# Editing a nanobody against a bacterial DUF488 domain-containing protein

Target: MEVVIKRIYSNADAGDGARVLIDRLWPRGVRKEAAEIDLWLKSAAPSPELRTRWHADPAGHEPEHFAAFAAAYREELSQGEARDAVDQLVQLARNSKRLTLLYASRNETTNHAMVLRDAVLQRAAESGAELFSENLA

Starting nanobody: QVQLVESGGGLVQPGGSLRLSCAASRSISNLAYMGWYRQAPGKERESVASHDDLIGTKYADSVKGRFTISRDNAKNTVYLQMNSLKPEDTAVYYCTTRLLRKSPNSWGQGTQVTVSS

A model of the two together, with the target as the first chain:
Amino acid sequence: MEVVIKRIYSNADAGDGARVLIDRLWPRGVRKEAAEIDLWLKSAAPSPELRTRWHADPAGHEPEHFAAFAAAYREELSQGEARDAVDQLVQLARNSKRLTLLYASRNETTNHAMVLRDAVLQRAAESGAELFSENLA
Amino acid sequence: QVQLVESGGGLVQPGGSLRLSCAASRSISNLAYMGWYRQAPGKERESVASHDDLIGTKYADSVKGRFTISRDNAKNTVYLQMNSLKPEDTAVYYCTTRLLRKSPNSWGQGTQVTVSS
């Protein structure tokens, strides 16, 4: 199984597998009928508060600033609805040849999708059968 | 795999109300689609109410204004509130979900609703 990130504005490919949008807001210029997404998973996105702080930081893409954002986002992903969303993404990744996390951000090298992908991969590695057993109760 | 179990059906007089519940074995917070279908004897299964993650909520014309779909994510439960019931609403009601837009539906085993004097 593979977990990759891809801009939603890039062409859909049959090899993308499960296509999941992980932005909280709908992407500008994309019609919902034509979006070719399998799921819009808003609860996996950074909280509105965290997103606002991230976008207000003019140096947000600098390594130390991005590291601070990433740490806060990982904390959100460890609890509540965001934790449940990561667990769902782990199951989708295991049940698909590929899970493609879709995002709208122009910066393809420093974005929340990278952080989420790594969180999904780490959750899958740490908590395979045990995680699924706990979530099925 | 999501297991779905409907409950809340029964016998009710015309004009009455029922609330159907659909308990899911897993979280339903993030589904592409959830809905209620019904099947009367000798008829095909038909959509009654649904919620699509992108498109929103839709109702069959025959139930608009009388039925409301809702959910409680904390309880992993989907509801169908049915008001002003009519004999024509008599059917087995099925809960359904899709995890992904293009996935096959998961179905419950159904609950009987009978509207009769």

The site centred on a target loop, I37 to L41, with W26 and the helical Q88 and L92 nearby. The nanobody reached it through N30 in CDR1, D53 and L54 in CDR2, and L100 and R101 in CDR3, numbered sequentially along the chain. All structures and binding changes were computed, with none measured experimentally.

## Candidate 1: L to Y at position 99, L to G at position 100

In the nanobody's CDR3, L99 grazed target L39, while L100 lay against D38, L39 and L92. With tyrosine and glycine in their places, the design scored far below the baseline. No reliable binding mode emerged, and the two edits' effects could not be separated.

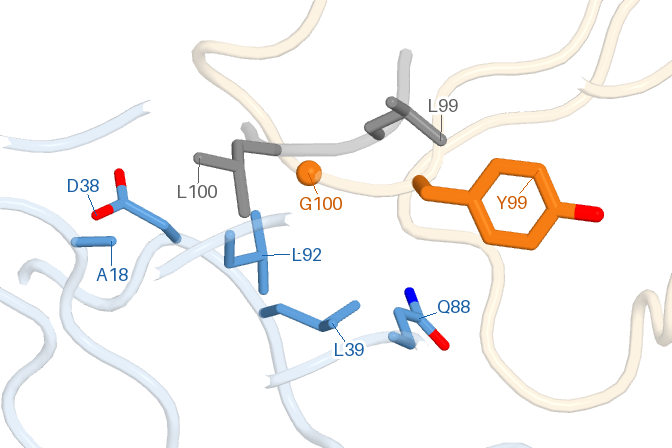
L to Y at position 99 and L to G at position 100, with old side chains gray, new ones orange, and target residues including D38, L39 and L92 blue. These views use one predicted model apiece and draw its polar contacts as dashes; some don't hold up in repeat predictions, and the text doesn't count them.

## Candidate 2: N to W at position 30

Tryptophan replaced an asparagine that touched target L41 and hydrogen-bonded to S43 and Q88. The calculation strongly disfavored it. The complex became uncertain, perhaps because the indole was too bulky for this spot.

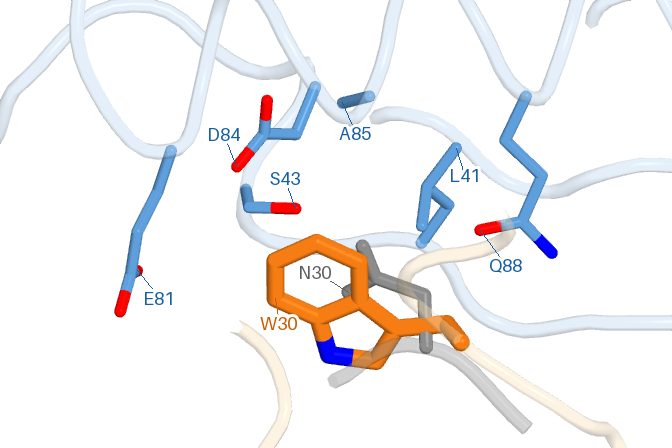
N to W at position 30, near target L41, S43 and Q88.

## Candidate 3: L to R at position 100, R to D at position 101

Binder L100 contacted target D38, L39 and L92, and R101 hydrogen-bonded to the backbone of target I37 and D38. The predicted effect of editing both was sharply negative. No dependable placement was found, though repulsion between the new aspartate and target D38 was a plausible contributor.

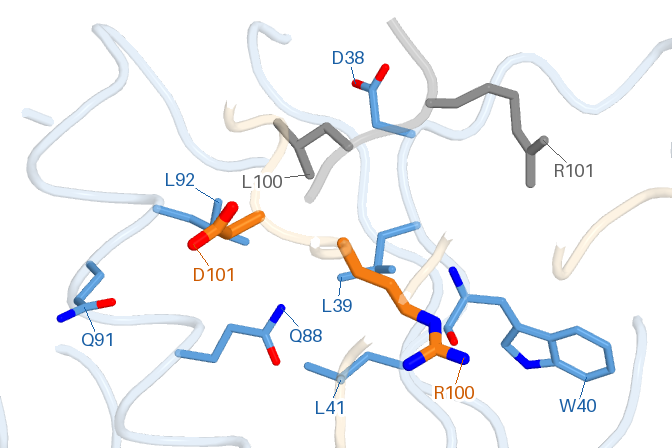
L to R at position 100 and R to D at position 101, overlaid on the baseline pose beside target D38, L39 and L92.

## Candidate 4: L to G at position 99, R to K at position 101

These edits removed a side chain that skimmed target L39 and shortened the basic residue bonded to I37 and D38. The pair was far inferior by the score. Without a trustworthy model, the contacts offered no explanation.

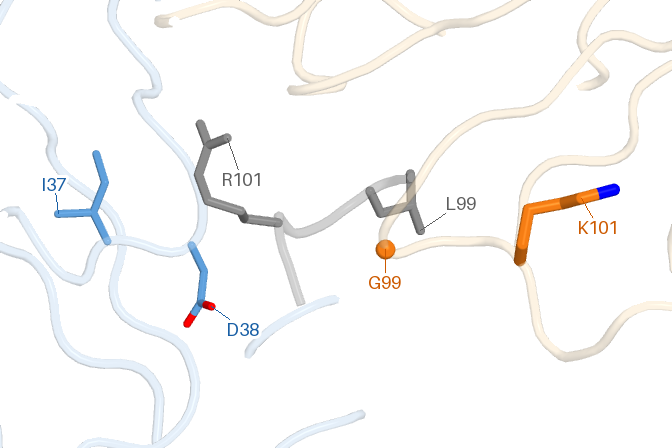
L to G at position 99 and R to K at position 101, overlaid on the baseline pose beside target I37 and D38.

## Candidate 5: L to F at position 99, L to R at position 100

A ring replaced the leucine brushing target L39, and a charged residue replaced the one against D38, L39 and L92. This candidate was predicted to bind much worse. Its placement was unresolved; either bulk or charge near the target's leucines could have been responsible.

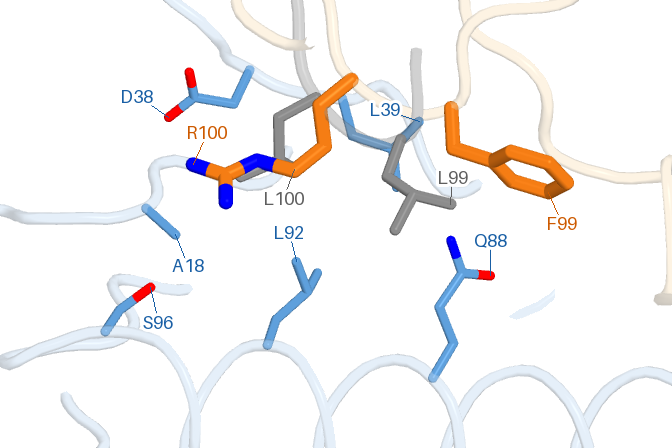
L to F at position 99 and L to R at position 100, with target D38, L39 and L92.

## Candidate 6: L to F at position 100, K to I at position 102

Binder L100 rested on target D38, L39 and L92, whereas K102 only just reached D38. The edited pair scored well below the baseline and gave no convincing complex. Crowding, or losing a positive charge near D38, may have contributed.

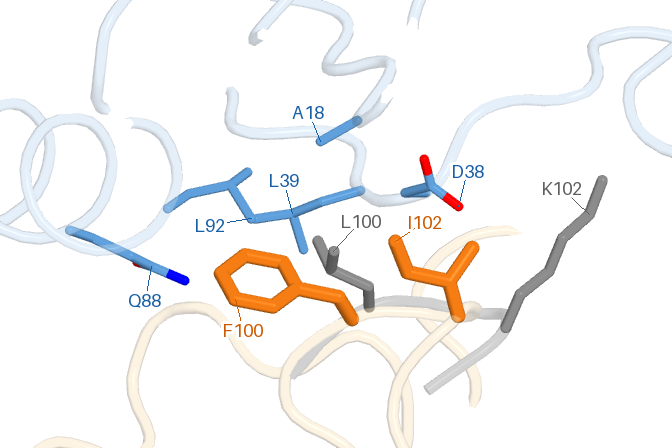
L to F at position 100 and K to I at position 102, with target D38, L39 and L92.

## Candidate 7: L to V at position 54

This edit shortened the CDR2 leucine lying against target W26, I37 and W40. The calculation favored it, and it became the baseline. Valine kept those partners and added both packing and a backbone hydrogen bond with target K32. The smaller hydrophobic side chain probably let the loop settle closer.

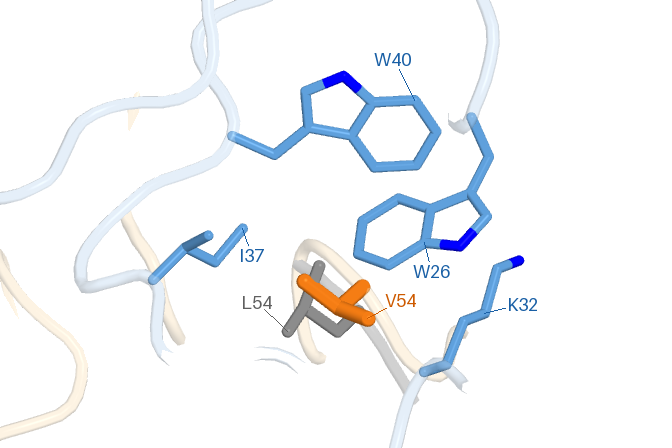
L to V at position 54, among target W26, K32, I37 and W40.

## Candidate 8: L to D at position 99

In the V54 baseline, binder L99 lightly touched target L39, Q88 and L92. Aspartate there had a large negative predicted effect. The binding mode was no longer well defined, possibly because a carboxylate is costly to desolvate beside leucines.

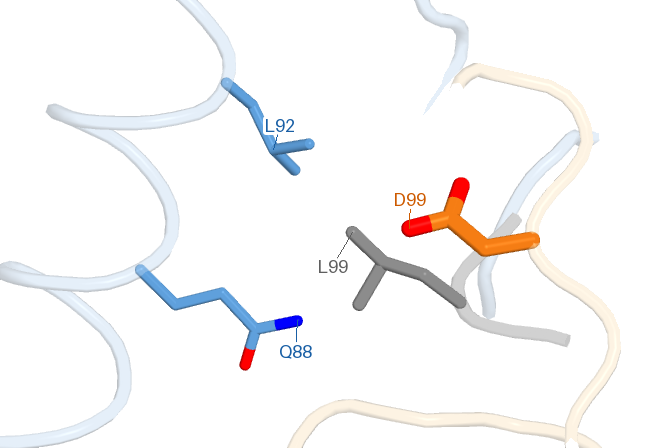
L to D at position 99, overlaid on the baseline pose near target Q88 and L92.

## Candidate 9: L to I at position 100, R to I at position 101

Isoleucines replaced the leucine against target D38, L39 and L92 and the arginine bonded to I37 and D38. The result scored far below the baseline. I100 kept the same partners and binder K102 gained contact with D38, but hydrogen bonds from position 101 to target I37 and from binder D53 to target W40 disappeared. Adjacent beta-branched residues may have distorted the fit.

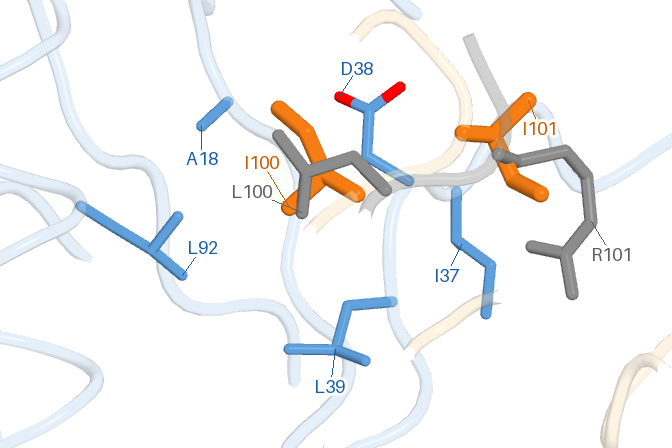
L to I at position 100 and R to I at position 101, with target I37, D38, L39 and L92.

## Candidate 10: R to K at position 101

Here lysine alone replaced the arginine that hydrogen-bonded to target I37 and D38. Predicted binding was essentially unchanged. The I37 bond went, the main-chain bond to D38 stayed, and binder K102 came against D38. The I37 bond therefore seemed dispensable, casting suspicion on the glycine in candidate 4, although that had a different baseline.

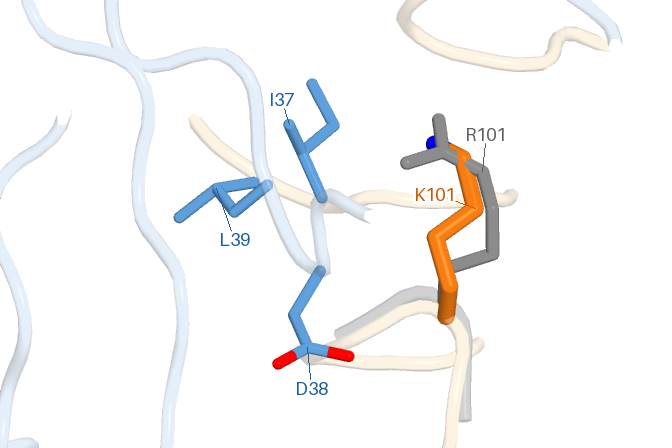
R to K at position 101, beside target I37, D38 and L39.

## Candidate 11: L to F at position 31

L31 in the binder's CDR1 made only glancing contact with target L39. Phenylalanine was inferior by the score. It touched L39 just as lightly, so the contacts did not explain the decline.

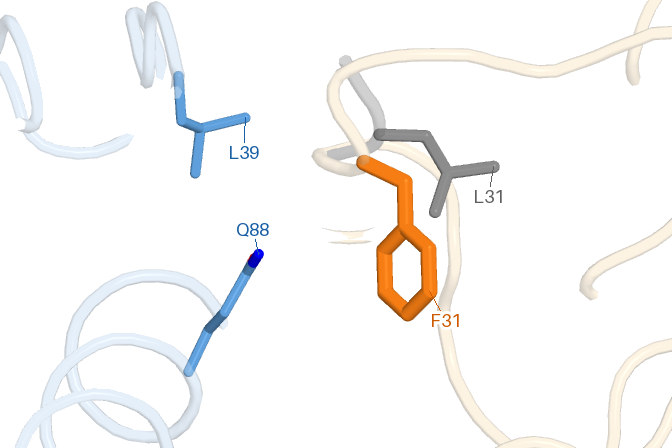
L to F at position 31, near target L39 and Q88.

## Candidate 12: L to G at position 100

This edit removed the side chain resting on target D38, L39 and L92. It was heavily disfavored by the calculation, and the nanobody could not be placed reliably. Glycine may have made CDR3 too flexible to hold its shape.

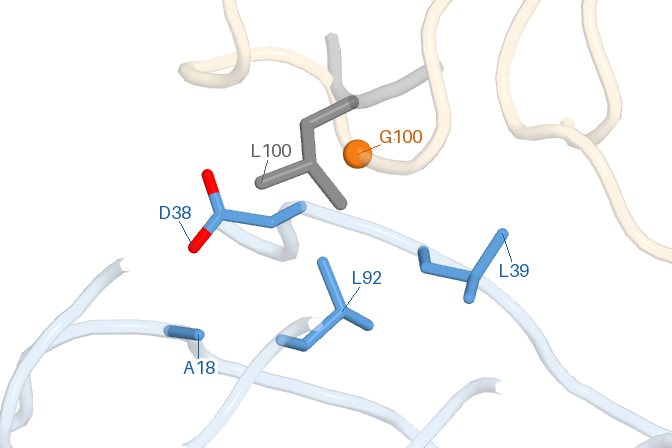
L to G at position 100, with target D38, L39 and L92.

## Candidate 13: R to F at position 101

An aromatic ring replaced the arginine bonded to the backbone of target I37 and D38. The design was predicted to bind far worse. F101 contacted I37, D38 and L39 and kept the D38 main-chain bond, but the nanobody shifted: its D53 lost the bond to target W40, and its V54 left I37. Accommodating the ring apparently came at CDR2's expense.

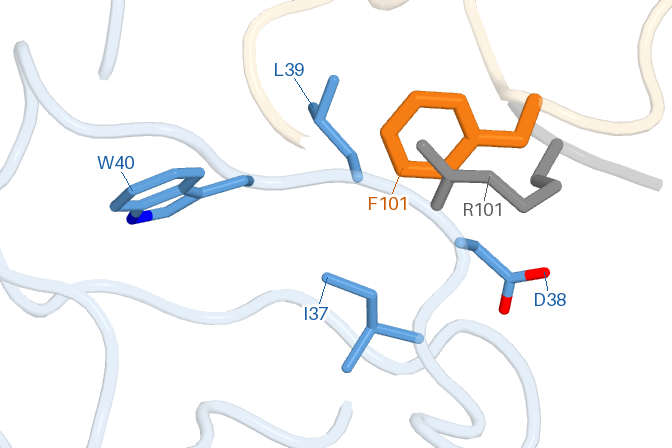
R to F at position 101, beside target I37, D38, L39 and W40.

## Candidate 14: D to S at position 53

Binder D53 lay against target W40 and hydrogen-bonded to its backbone. The predicted effect of serine was negative. The bond survived but the W40 packing did not, and new contact between binder N30 and target Q88 seemingly failed to compensate. Serine was probably too short.

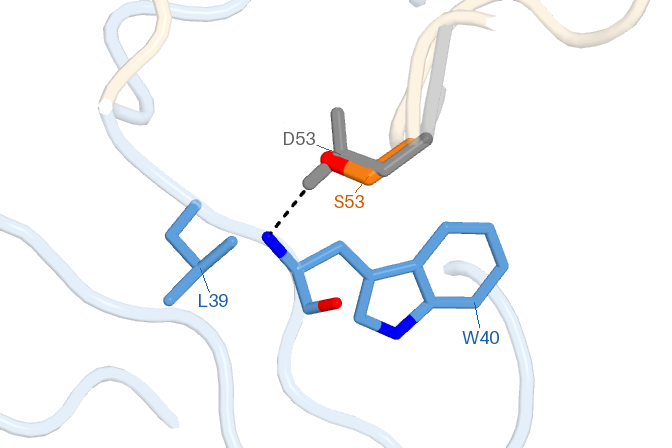
D to S at position 53, near target L39 and W40.

## Candidate 15: L to S at position 100

A small polar residue replaced the leucine contacting target D38, L39 and L92. It scored about level with the baseline and was not carried forward. Serine retained only D38, but binder I55 reached target E33, K102 met target D38, and R101 traded its I37 hydrogen bond for another to the D38 backbone. These adjustments may have offset the lost hydrophobic contact.

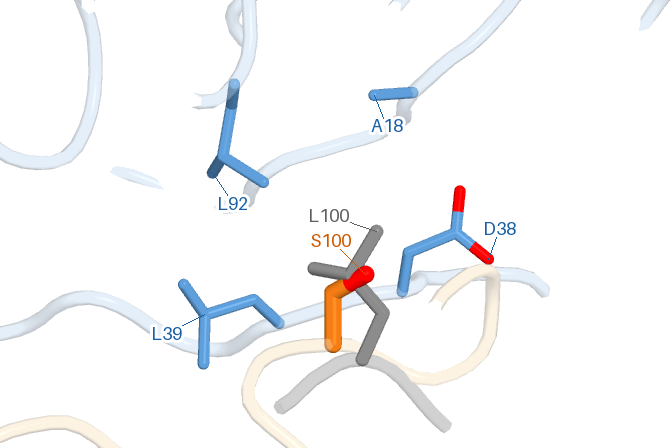
L to S at position 100, with target D38, L39 and L92.

## Candidate 16: L to D at position 31

Aspartate took the place of the CDR1 leucine that grazed target L39. The candidate fell far below the baseline by the score, with no credible complex. Since phenylalanine had also been disfavored, leucine might have been supporting the loop's shape.

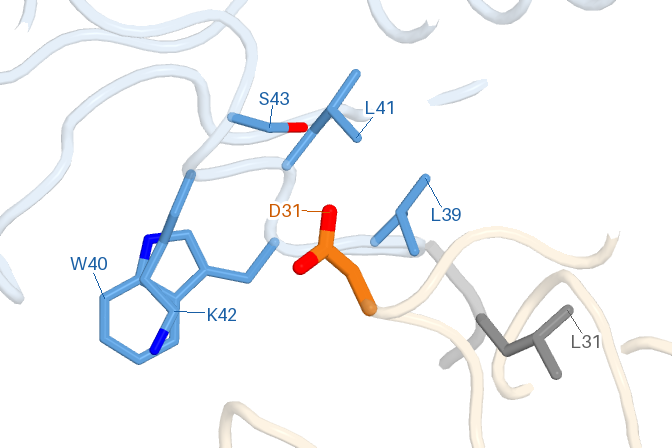
L to D at position 31, overlaid on the baseline pose beside target L39 through S43.

## Candidate 17: L to F at position 100

Phenylalanine, now on its own, replaced the leucine against target D38, L39 and L92. The calculation disfavored it. The ring kept L39 and L92 but exchanged D38 for Q88, while binder K102 picked up D38. The larger side chain perhaps fitted less comfortably between the target's loop and helix.

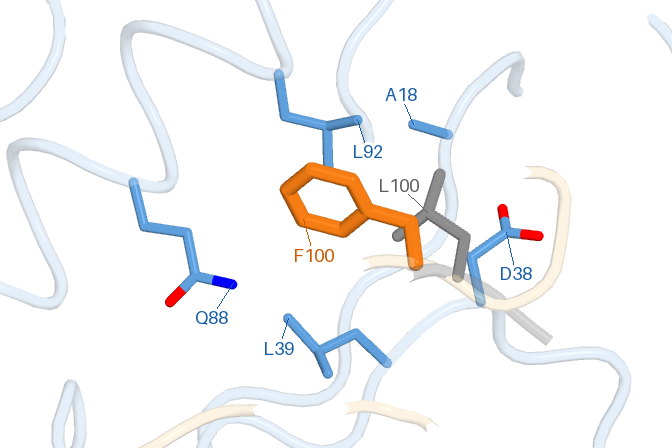
L to F at position 100, with target D38, L39, Q88 and L92.

## Candidate 18: N to V at position 30, D to N at position 53

Binder N30 touched target L41 and hydrogen-bonded to S43 and Q88, while D53 held target W40 through packing and a hydrogen bond. Together the edits were predicted to improve binding, and both were kept. V30 gave up the side-chain hydrogen bonds but retained L41 and the backbone bond to Q88, and N53 preserved both W40 interactions. Valine may have suited L41 better, or a neutral amide may have been easier to bury; neither edit was tested alone.

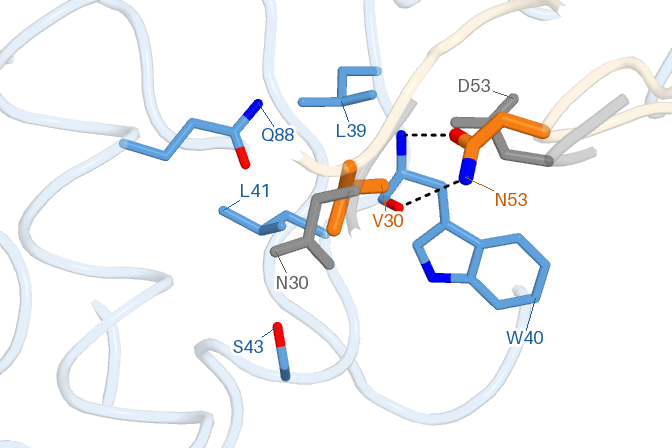
N to V at position 30 and D to N at position 53, with target W40, L41, S43 and Q88.

## The resulting design

The best design was candidate 18: QVQLVESGGGLVQPGGSLRLSCAASRSISVLAYMGWYRQAPGKERESVASHDNVIGTKYADSVKGRFTISRDNAKNTVYLQMNSLKPEDTAVYYCTTRLLRKSPNSWGQGTQVTVSS

It carried N to V at position 30, D to N at position 53 and L to V at position 54. It scored far above the start, with a confidently modelled interface.

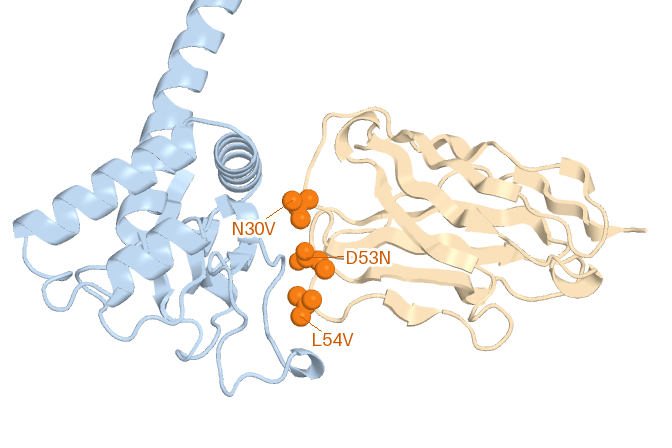
The final complex, with the target pale blue, the binder pale orange and side chains that differ from the start as orange spheres.

## What this target wanted

The predictions favored compact side chains in CDR1 and CDR2. Valine suited position 54, finally resting against target W26, K32 and I37, with binder I55 meeting K32 and E33. Position 53 did best with a polar residue long enough both to lie against target W40 and to bond to its backbone. At position 30, valine sufficed against target L41, with binder S29 touching Q88.

In CDR3, the calculations favored arginine or lysine at position 101, its main chain bonded to target D38, which also formed a salt bridge with binder K102 in the final model. Position 100 accepted leucine or serine, but disfavored glycine and phenylalanine.

The leucines at positions 31 and 99 were best retained despite their slight contacts. The predictions argued most strongly against aspartate at either, glycine at position 100, tryptophan at position 30 and phenylalanine at position 101, and every paired edit tried within CDR3 was heavily disfavored.